Biochemist: A tyrosine on a loop of the target, a YdhG-like domain-containing protein, meets both helices of our 63-residue minibinder.

The target sequence is MMKEGRSGVPKDIDEYLATVPVEARVALEKLRRTIRSAAPVAVEGISYRMPSFKYLGPLVAFAAFKGHCSFFPMSAAVVESHREELERYSTSKGTIRFPPDKPLPVALVRRIVMERIRENEAKAAARLRRRPVSTVHGSKSGH

The starting binder is DDEEEDEAELRDEIEFFEILADAFVADGGGEEAIEMFLEMLEDFLEILADFLRRLAARRRRRQ

Backbone model:
């Protein structure tokens, strides 16, 4: 009942974090700061009722669950490429779980975020290369 | 080409929702996790409906 604000959707990450237990809030605030440091141009907000960051599409997200926190790199390839460093954590496709008292190392989070930035940039660039040249001489270029 | 942008956005959105849904199914415990998942599903279905409406409108204009 009191878990969420109006309509049950937090307006921003501050509102979301106000609803989680203090241990998770501290851990997720640290994660939030690390993400912002690694991706200062990314826009933070709420998607699917949880904290998210966007840069050329979905970038990363995080949430609190009962008993743990999750960091969502949103890339199975990125999670797999860090398998050795993530050995101590529970993972699945696009998801890294951590207890609030064992936060992810700052350097690891930064590397993951930067890889996600590069993946999104490469995807955007590939979409442009696949398109026909859209400039039409004569009729549109009245420049 | 506008249709290609909408399709790319939709693919990104589907991947995002799939990752989040998987996390809620795997990590959720009991009735409250199911309720939160259903709320997320409602949000996703509204997003999908909006994309489909935009796609249909564009295709009608191209006819």
């Amino acid at each position: 009942m009191m878990k969420e604000g109006r309509s049950g959707v937090p307006k921003d990450i501050d509102e979301y974090l106000a609803t989680v237990p203090v241990e998770a809030r501290v851990a997720l605030e640290k994660l939030r700061r690390t993400i912002r440091s690694a991706a200062p141009v990314a826009v933070e907000g709420i998607s699917y009722r949880m904290p998210s960051f966007k840069y050329l599409g979905p970038l990363v997200a995080f949430a609190a669950f009962k008993g743990h926190c999750s960091f969502f790199p949103m890339s199975a390839a990125v999670v797999e490429s860090h398998r050795e460093e993530l050995e101590r954590y529970s993972t699945s496709k696009g998801t890294i779980r951590f207890p609030p008292d064992k936060p992810l190392p700052v350097a690891l989070v930064r590397r993951i975020v930067m890889e996600r930035i590069r993946e999104n940039e490469a995807k955007a660039a590939a979409r442009l290369r696949r398109r026909p040249v859209s400039t039409v001489h004569g009729s549109k270029s009245g420049h | 080409d506008d249709e290609e942008e909408d399709e790319a956005e939709l693919r990104d959105e589907i991947e995002f929702f799939e990752i989040l849904a998987d996390a809620f199914v795997a990590d959720g415990g009991g009735e409250e996790a199911i309720e939160m998942f259903l709320e997320m599903l409602e949000d996703f279905l509204e997003i999908l409906a909006d994309f489909l409406r935009r796609l249909a409108a564009r295709r009608r204009r191209r006819q």

Structural biologist: That is target Y48. Every structure here is predicted, and every verdict on binding is computed from those structures rather than measured. The binder's first helix also covers the target's M50, F65, F72 and M74, while acidic binder residues pair with its R49, R97, K123, R127 and R131.

Biochemist: The first trial is A8R, L20F and E32L. Binder A8 rests against target R127, L20 lies on target Y48, M50 and F72, and E32 has no stable partner. Would this variant improve on the start?

Structural biologist: No, it is a lateral move in the prediction, so the start remains the working design. F20 additionally reaches target S47 and A61, but R8 sits near the like charge of target R131, and the binder shifts, losing salt bridges to R131 and K123. Gains and losses may cancel.

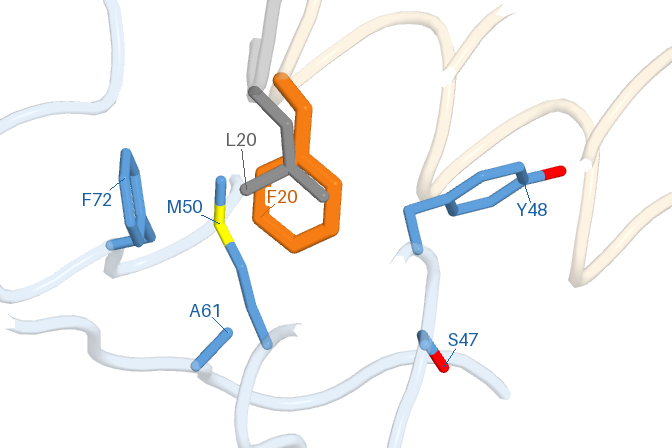
L20F beside target Y48, M50 and F72, with the old side chain gray, the new one orange and target residues blue. These views use one predicted model apiece and draw its polar contacts as dashes; the text goes by what most predictions agree on, which may be fewer bonds.

Biochemist: Next come E5K, D12Q and E13V. E5 pairs with target R131, D12 with K123 and R127, and E13 hydrogen-bonds to Y48. Does complementarity improve?

Structural biologist: No, predicted binding is far worse, and no reliable pose emerges. Removing three acids, two of them paired with basic residues, probably spoils the charge match, and valine cannot keep the hydrogen bond.

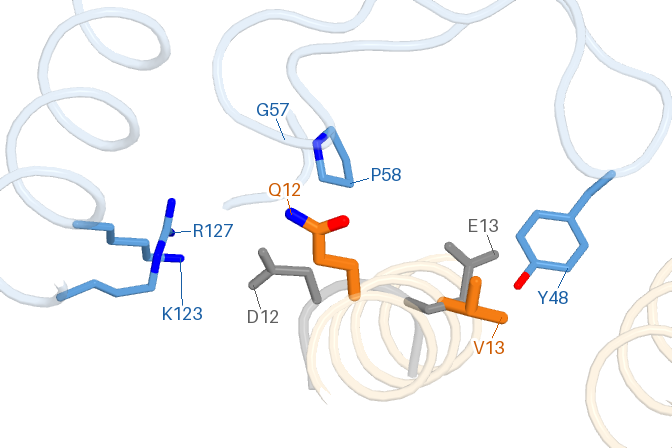
D12Q and E13V with target Y48, P58, K123 and R127.

Biochemist: Take E13N, A26K and F44Y. E13 and F44 both touch target Y48, and A26 grazes target R97. Is the binder's hold reduced?

Structural biologist: Yes, the predicted hold is reduced, with an uncertain pose. Asparagine may be too short for the bond to Y48, or lysine unwelcome near R97; the changes cannot be separated.

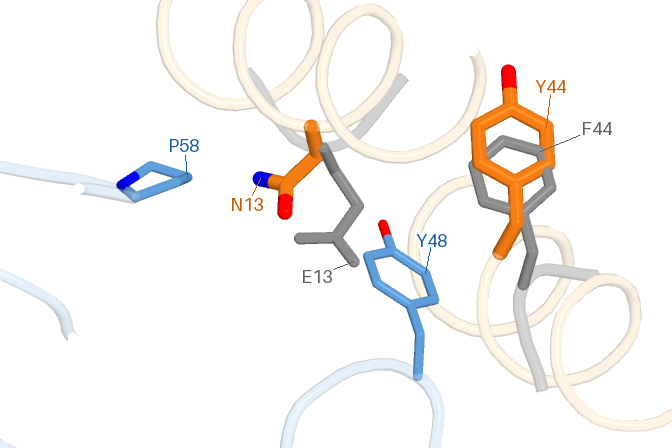
E13N and F44Y with target Y48 and P58.

Biochemist: What about E15H, F16T and A23H? E15 brushes target K123, F16 spreads across S47, Y48, P58, A61 and M74, and A23 touches F72. Stronger or weaker?

Structural biologist: Stronger, as modelled, and this becomes the working design. H15 hydrogen-bonds to the backbone of target M74. H23 lies against the target's F65, F72 and T95 and hydrogen-bonds to S70 and R97. T16 retains only Y48 and M74. The histidines plausibly outweigh that loss, though no change is isolated.

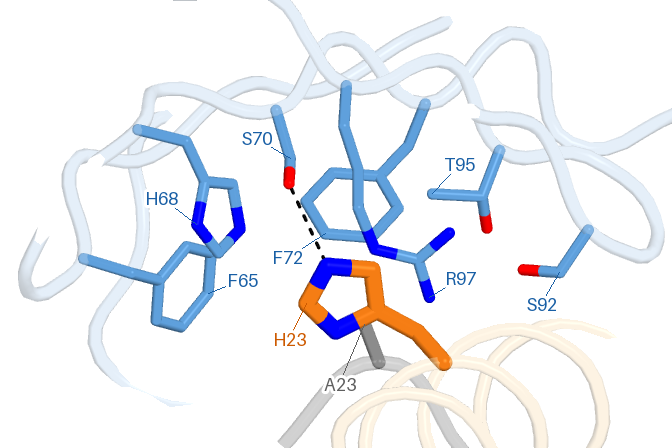
A23H among target F65, S70, F72, T95 and R97.

Biochemist: Now D43N, E46T and R54I, on the second helix. D43 touches target Y48 and pairs with R49; the others have no lasting contact. Would adopting these help?

Structural biologist: No, the prediction is a setback. N43 still touches Y48 but loses the salt bridge, and binder I47 comes off Y48. The missing charge opposite R49 is the likeliest cause.

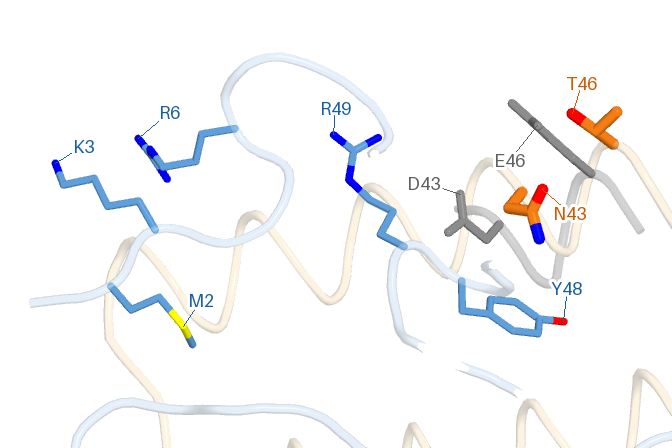
D43N and E46T with target Y48 and R49.

Biochemist: Consider F17E, E32Y and E46D. F17 only skims target Y48, E32 skims K66, and E46 has no regular partner. Is the fit better?

Structural biologist: No, computed binding is much worse, with no dependable pose. Such marginal contacts don't explain it. F17 might support the binder's own helix packing, which a charge could disturb.

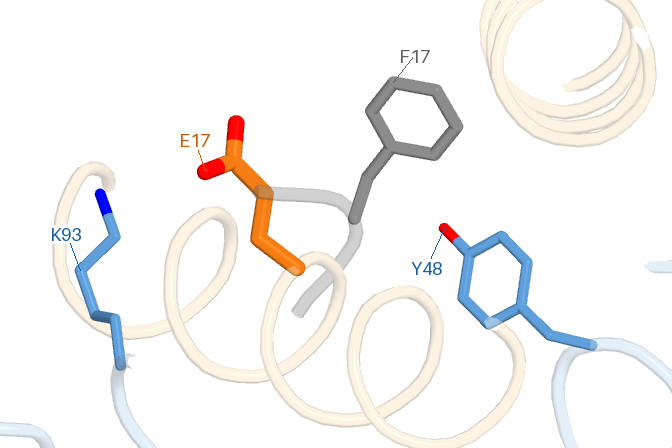
F17E laid onto the earlier design's pose, with target Y48 and K93.

Biochemist: E13Y alone replaces the glutamate that hydrogen-bonds to target Y48. Does that loosen the hold?

Structural biologist: Yes, the predicted hold is greatly reduced, and the binder cannot be placed with confidence. This single change shows that position 13 is sensitive. A bulky ring probably cannot reproduce the glutamate's bonding geometry.

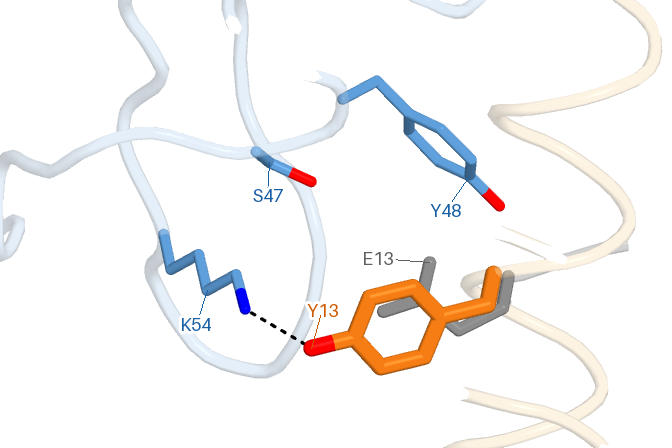
E13Y with target S47, Y48 and K54.

Biochemist: Then A8Q, T16I and D43E. A8 touches target R127, T16 touches Y48 and M74, and D43 sits by Y48, paired with R49. Is the result stronger or weaker?

Structural biologist: Weaker, by prediction. Q8 keeps R127 and I16 adds target P58, but E43 trades the R49 salt bridge for a hydrogen bond to Y48's backbone, while binder F44 and I47 leave Y48. Both replacements for D43 lose that bridge, suggesting its length matters as well as its charge.

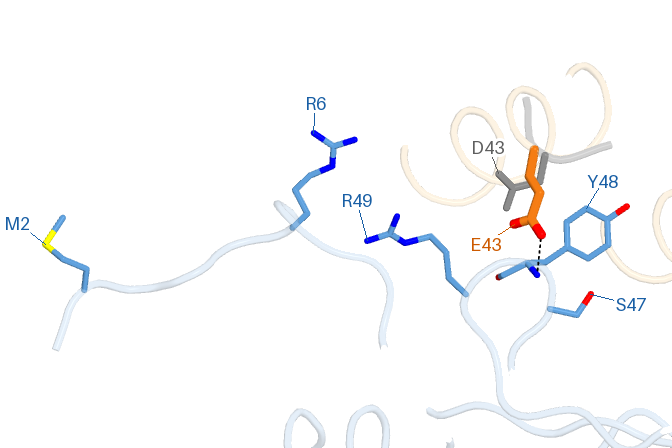
D43E with target S47, Y48 and R49.

Biochemist: Next are D12L, F17N and L20F. D12 touches target P58 and pairs with K123, F17 grazes Y48, and L20 covers Y48, M50 and F72. Would this be an upgrade?

Structural biologist: No, it is a large predicted setback, without a trustworthy pose. L20F was tolerated in the first trial, so suspicion falls more on losing D12's charge or F17's hydrophobic bulk.

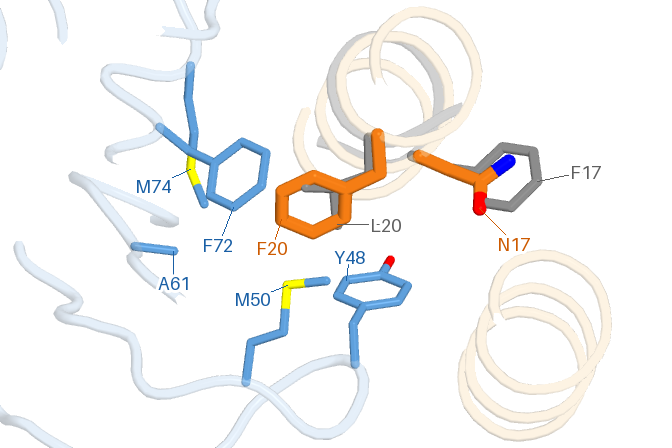
L20F and F17N with target Y48, M50, F72 and M74.

Biochemist: And L20Y by itself, replacing that same leucine on target Y48, M50 and F72? Does it suit the surface better?

Structural biologist: Yes, predicted binding improves, and Y20 joins the working design. It keeps those partners and adds target M74. The larger ring probably fills this patch of aromatics and methionines more completely. Phenylalanine gave no net gain, but it came with other changes in a different background, so the hydroxyl's role is unclear.

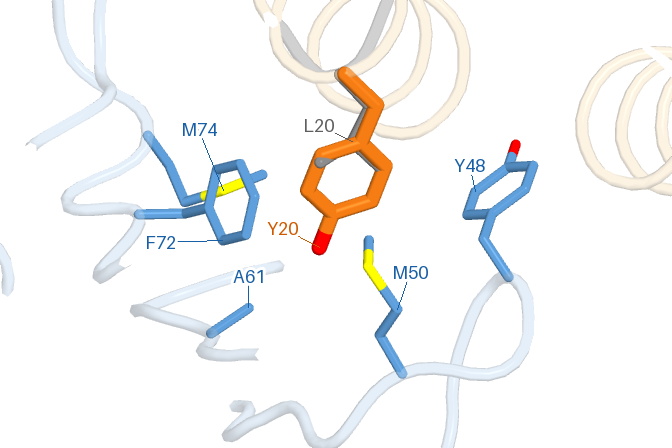
L20Y among target Y48, M50, F72 and M74.

Biochemist: D27T replaces an aspartate paired with target R97. Does the hold suffer?

Structural biologist: No, the modelled hold is essentially unaffected, and the working design stays. T27 rests against R97, as does binder H23, which loses its backbone hydrogen bond there. This salt bridge appears dispensable.

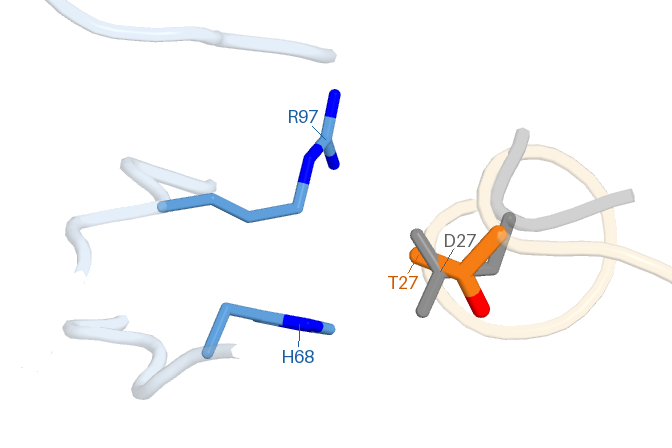
D27T with target H68 and R97.

Biochemist: Try E4A, F24L and G30S. E4 brushes target R127, F24 lies on F65, and G30, in the binder's loop, has no steady partner. Stronger or weaker?

Structural biologist: Neither; the prediction is comparable, so nothing is kept. A4 and S30 make no lasting contact, L24 only grazes F65, and binder I47 leaves target Y48. These positions seem to have some latitude.

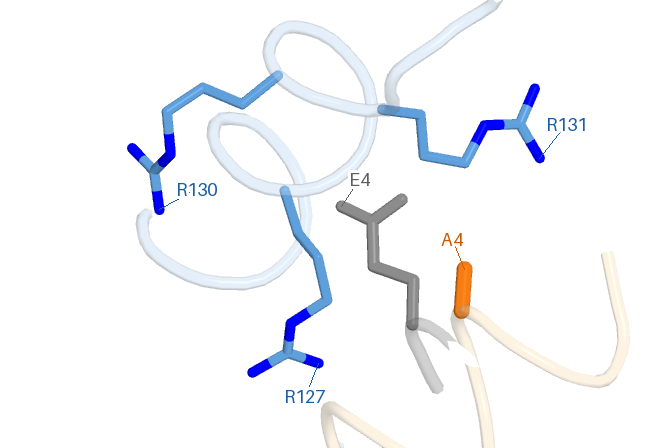
E4A with target R127, R130 and R131.

Biochemist: Now E13Y with I19M and A26Q. E13 bonds to target Y48, I19 lies on M74 and G94, and A26 skims S92 and R97. Would this beat the working design?

Structural biologist: No, it is predicted to be far worse. Y13 touches Y48, with a hydrogen bond now involving backbone, M19 meets target M74 and K93, and Q26 meets S92, while binder A8 loses R127. Given its result alone, E13Y is the likely cause; touching Y48 is apparently not enough.

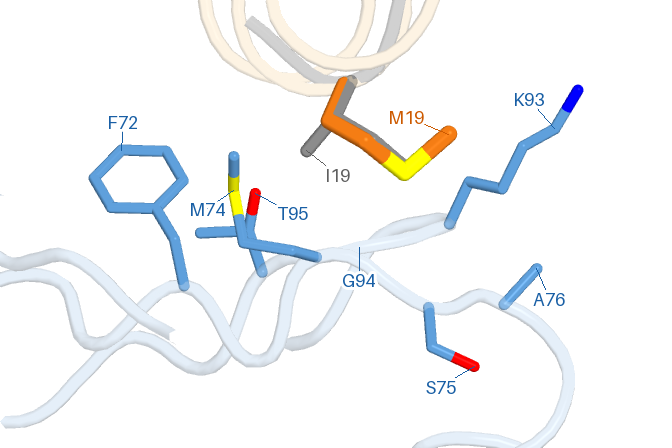
I19M with target M74, K93 and G94.

Biochemist: What of A8T, D12L and E13K? A8 touches target R127, D12 meets P58 and K123, and E13 bonds to Y48. Does complementarity improve?

Structural biologist: No, predicted binding drops sharply, and the pose is unresolved. Removing one acid and reversing another beside a basic patch is probably costly. Every variant lacking D12 has fared badly, though always with other changes.

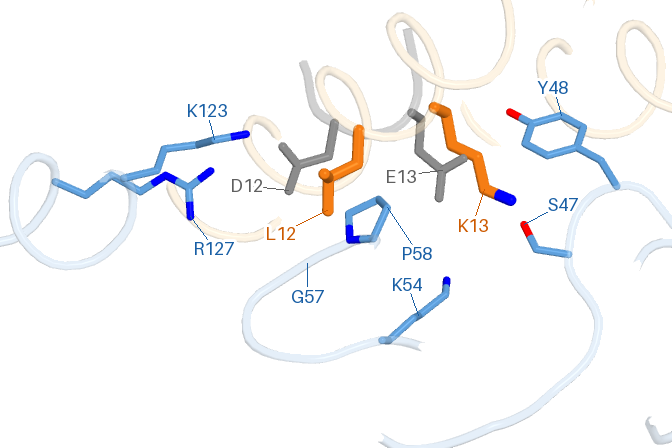
D12L and E13K laid onto the earlier design's pose, with target Y48, P58, K123 and R127.

Biochemist: Take D2E, Y20L and D27M. D2 has no stable partner, Y20 covers target Y48, M50, F72 and M74, and D27 pairs with R97. Is the hold weakened?

Structural biologist: No, the computed hold is about the same, and the working design stands. L20 gives up M74, while M27 settles on target F65 and H68, and binder E32 bonds to the backbone of target K66. Since Y20 helped on its own, M27 may be compensating for its removal.

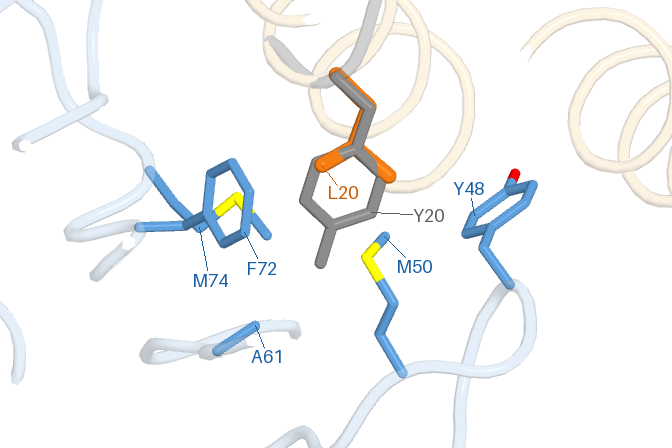
Y20L with target Y48, M50, F72 and M74.

Biochemist: F44S alone shrinks a second-helix residue that lies against target Y48. Which way does binding go?

Structural biologist: Weaker, in the model. S44 hardly reaches Y48, and a new hydrogen bond from binder D22 to target S92 does not make up the difference. The phenyl ring probably helps enclose Y48 and may also brace the binder's helices.

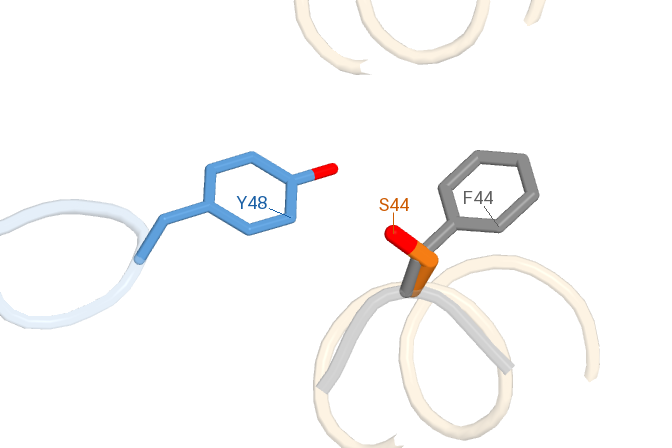
F44S beside target Y48.

Biochemist: Next, E4A, E13Q and D27M. E4 grazes target R127, E13 bonds to Y48, and D27 pairs with R97. Would switching be an improvement?

Structural biologist: Yes, a predicted improvement, and all three enter the working design. Q13 keeps the Y48 hydrogen bond, suggesting that glutamate's reach and polarity matter more than its charge. M27 again covers target F65 and H68, now with Y20 present, and A4 has no steady contact. Methionine's packing is a plausible contributor, but the credit is unresolved.

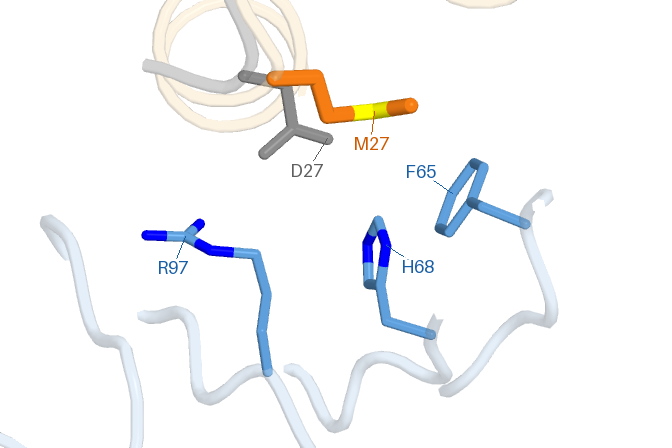
D27M with target F65, H68 and R97.

Biochemist: Then R11E, D22N and M36R. R11 has no stable partner, D22 hydrogen-bonds to target S92 and the backbone of K93, and M36 touches F65. Is the interface better matched?

Structural biologist: Yes, predicted binding improves, and these are carried forward. E11 forms a salt bridge with target R127, binder A8 gains a backbone hydrogen bond to it, and binder E42 pairs with target R49. N22 and R36 only brush their former partners. Better charge matching may outweigh those losses, although the changes are not tested separately.

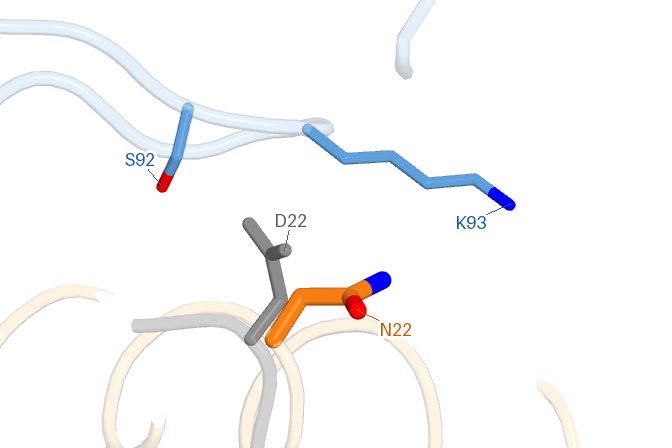
D22N with target S92 and K93.

Biochemist: Which design is best overall?

Structural biologist: That one, with a confidently modelled interface and predicted binding far better than the start. It carries E4A, R11E, E13Q, E15H, F16T, L20Y, D22N, A23H, D27M and M36R.

Its sequence is DDEAEDEAELEDQIHTFEIYANHFVAMGGGEEAIERFLEMLEDFLEILADFLRRLAARRRRRQ

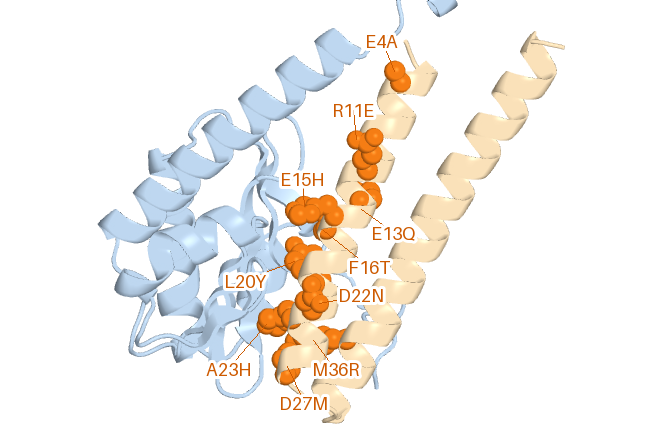
The whole final complex, with the target pale blue, the binder pale orange and side chains that differ from the start as orange spheres.

Biochemist: So what does this target want from a binder?

Structural biologist: The predictions favor enclosing target Y48, with glutamine or glutamate at binder position 13 to hydrogen-bond to it, phenylalanine at 44 against it, and tyrosine at 20 extending across M50, F72 and M74. They also favor acids facing the target's basic residues: E11 and D12 near R127 and K123, and D43, with E39 and E42, at R49. Histidines at 15 and 23 and methionine at 27 add hydrogen bonds and packing, though their support comes from combined changes.

The clearest things to avoid are tyrosine at 13 and serine at 44. With less certainty, the predictions also disfavor shorter or positive side chains at 13, polar replacements for F17, and giving up either aspartate at 12 or 43.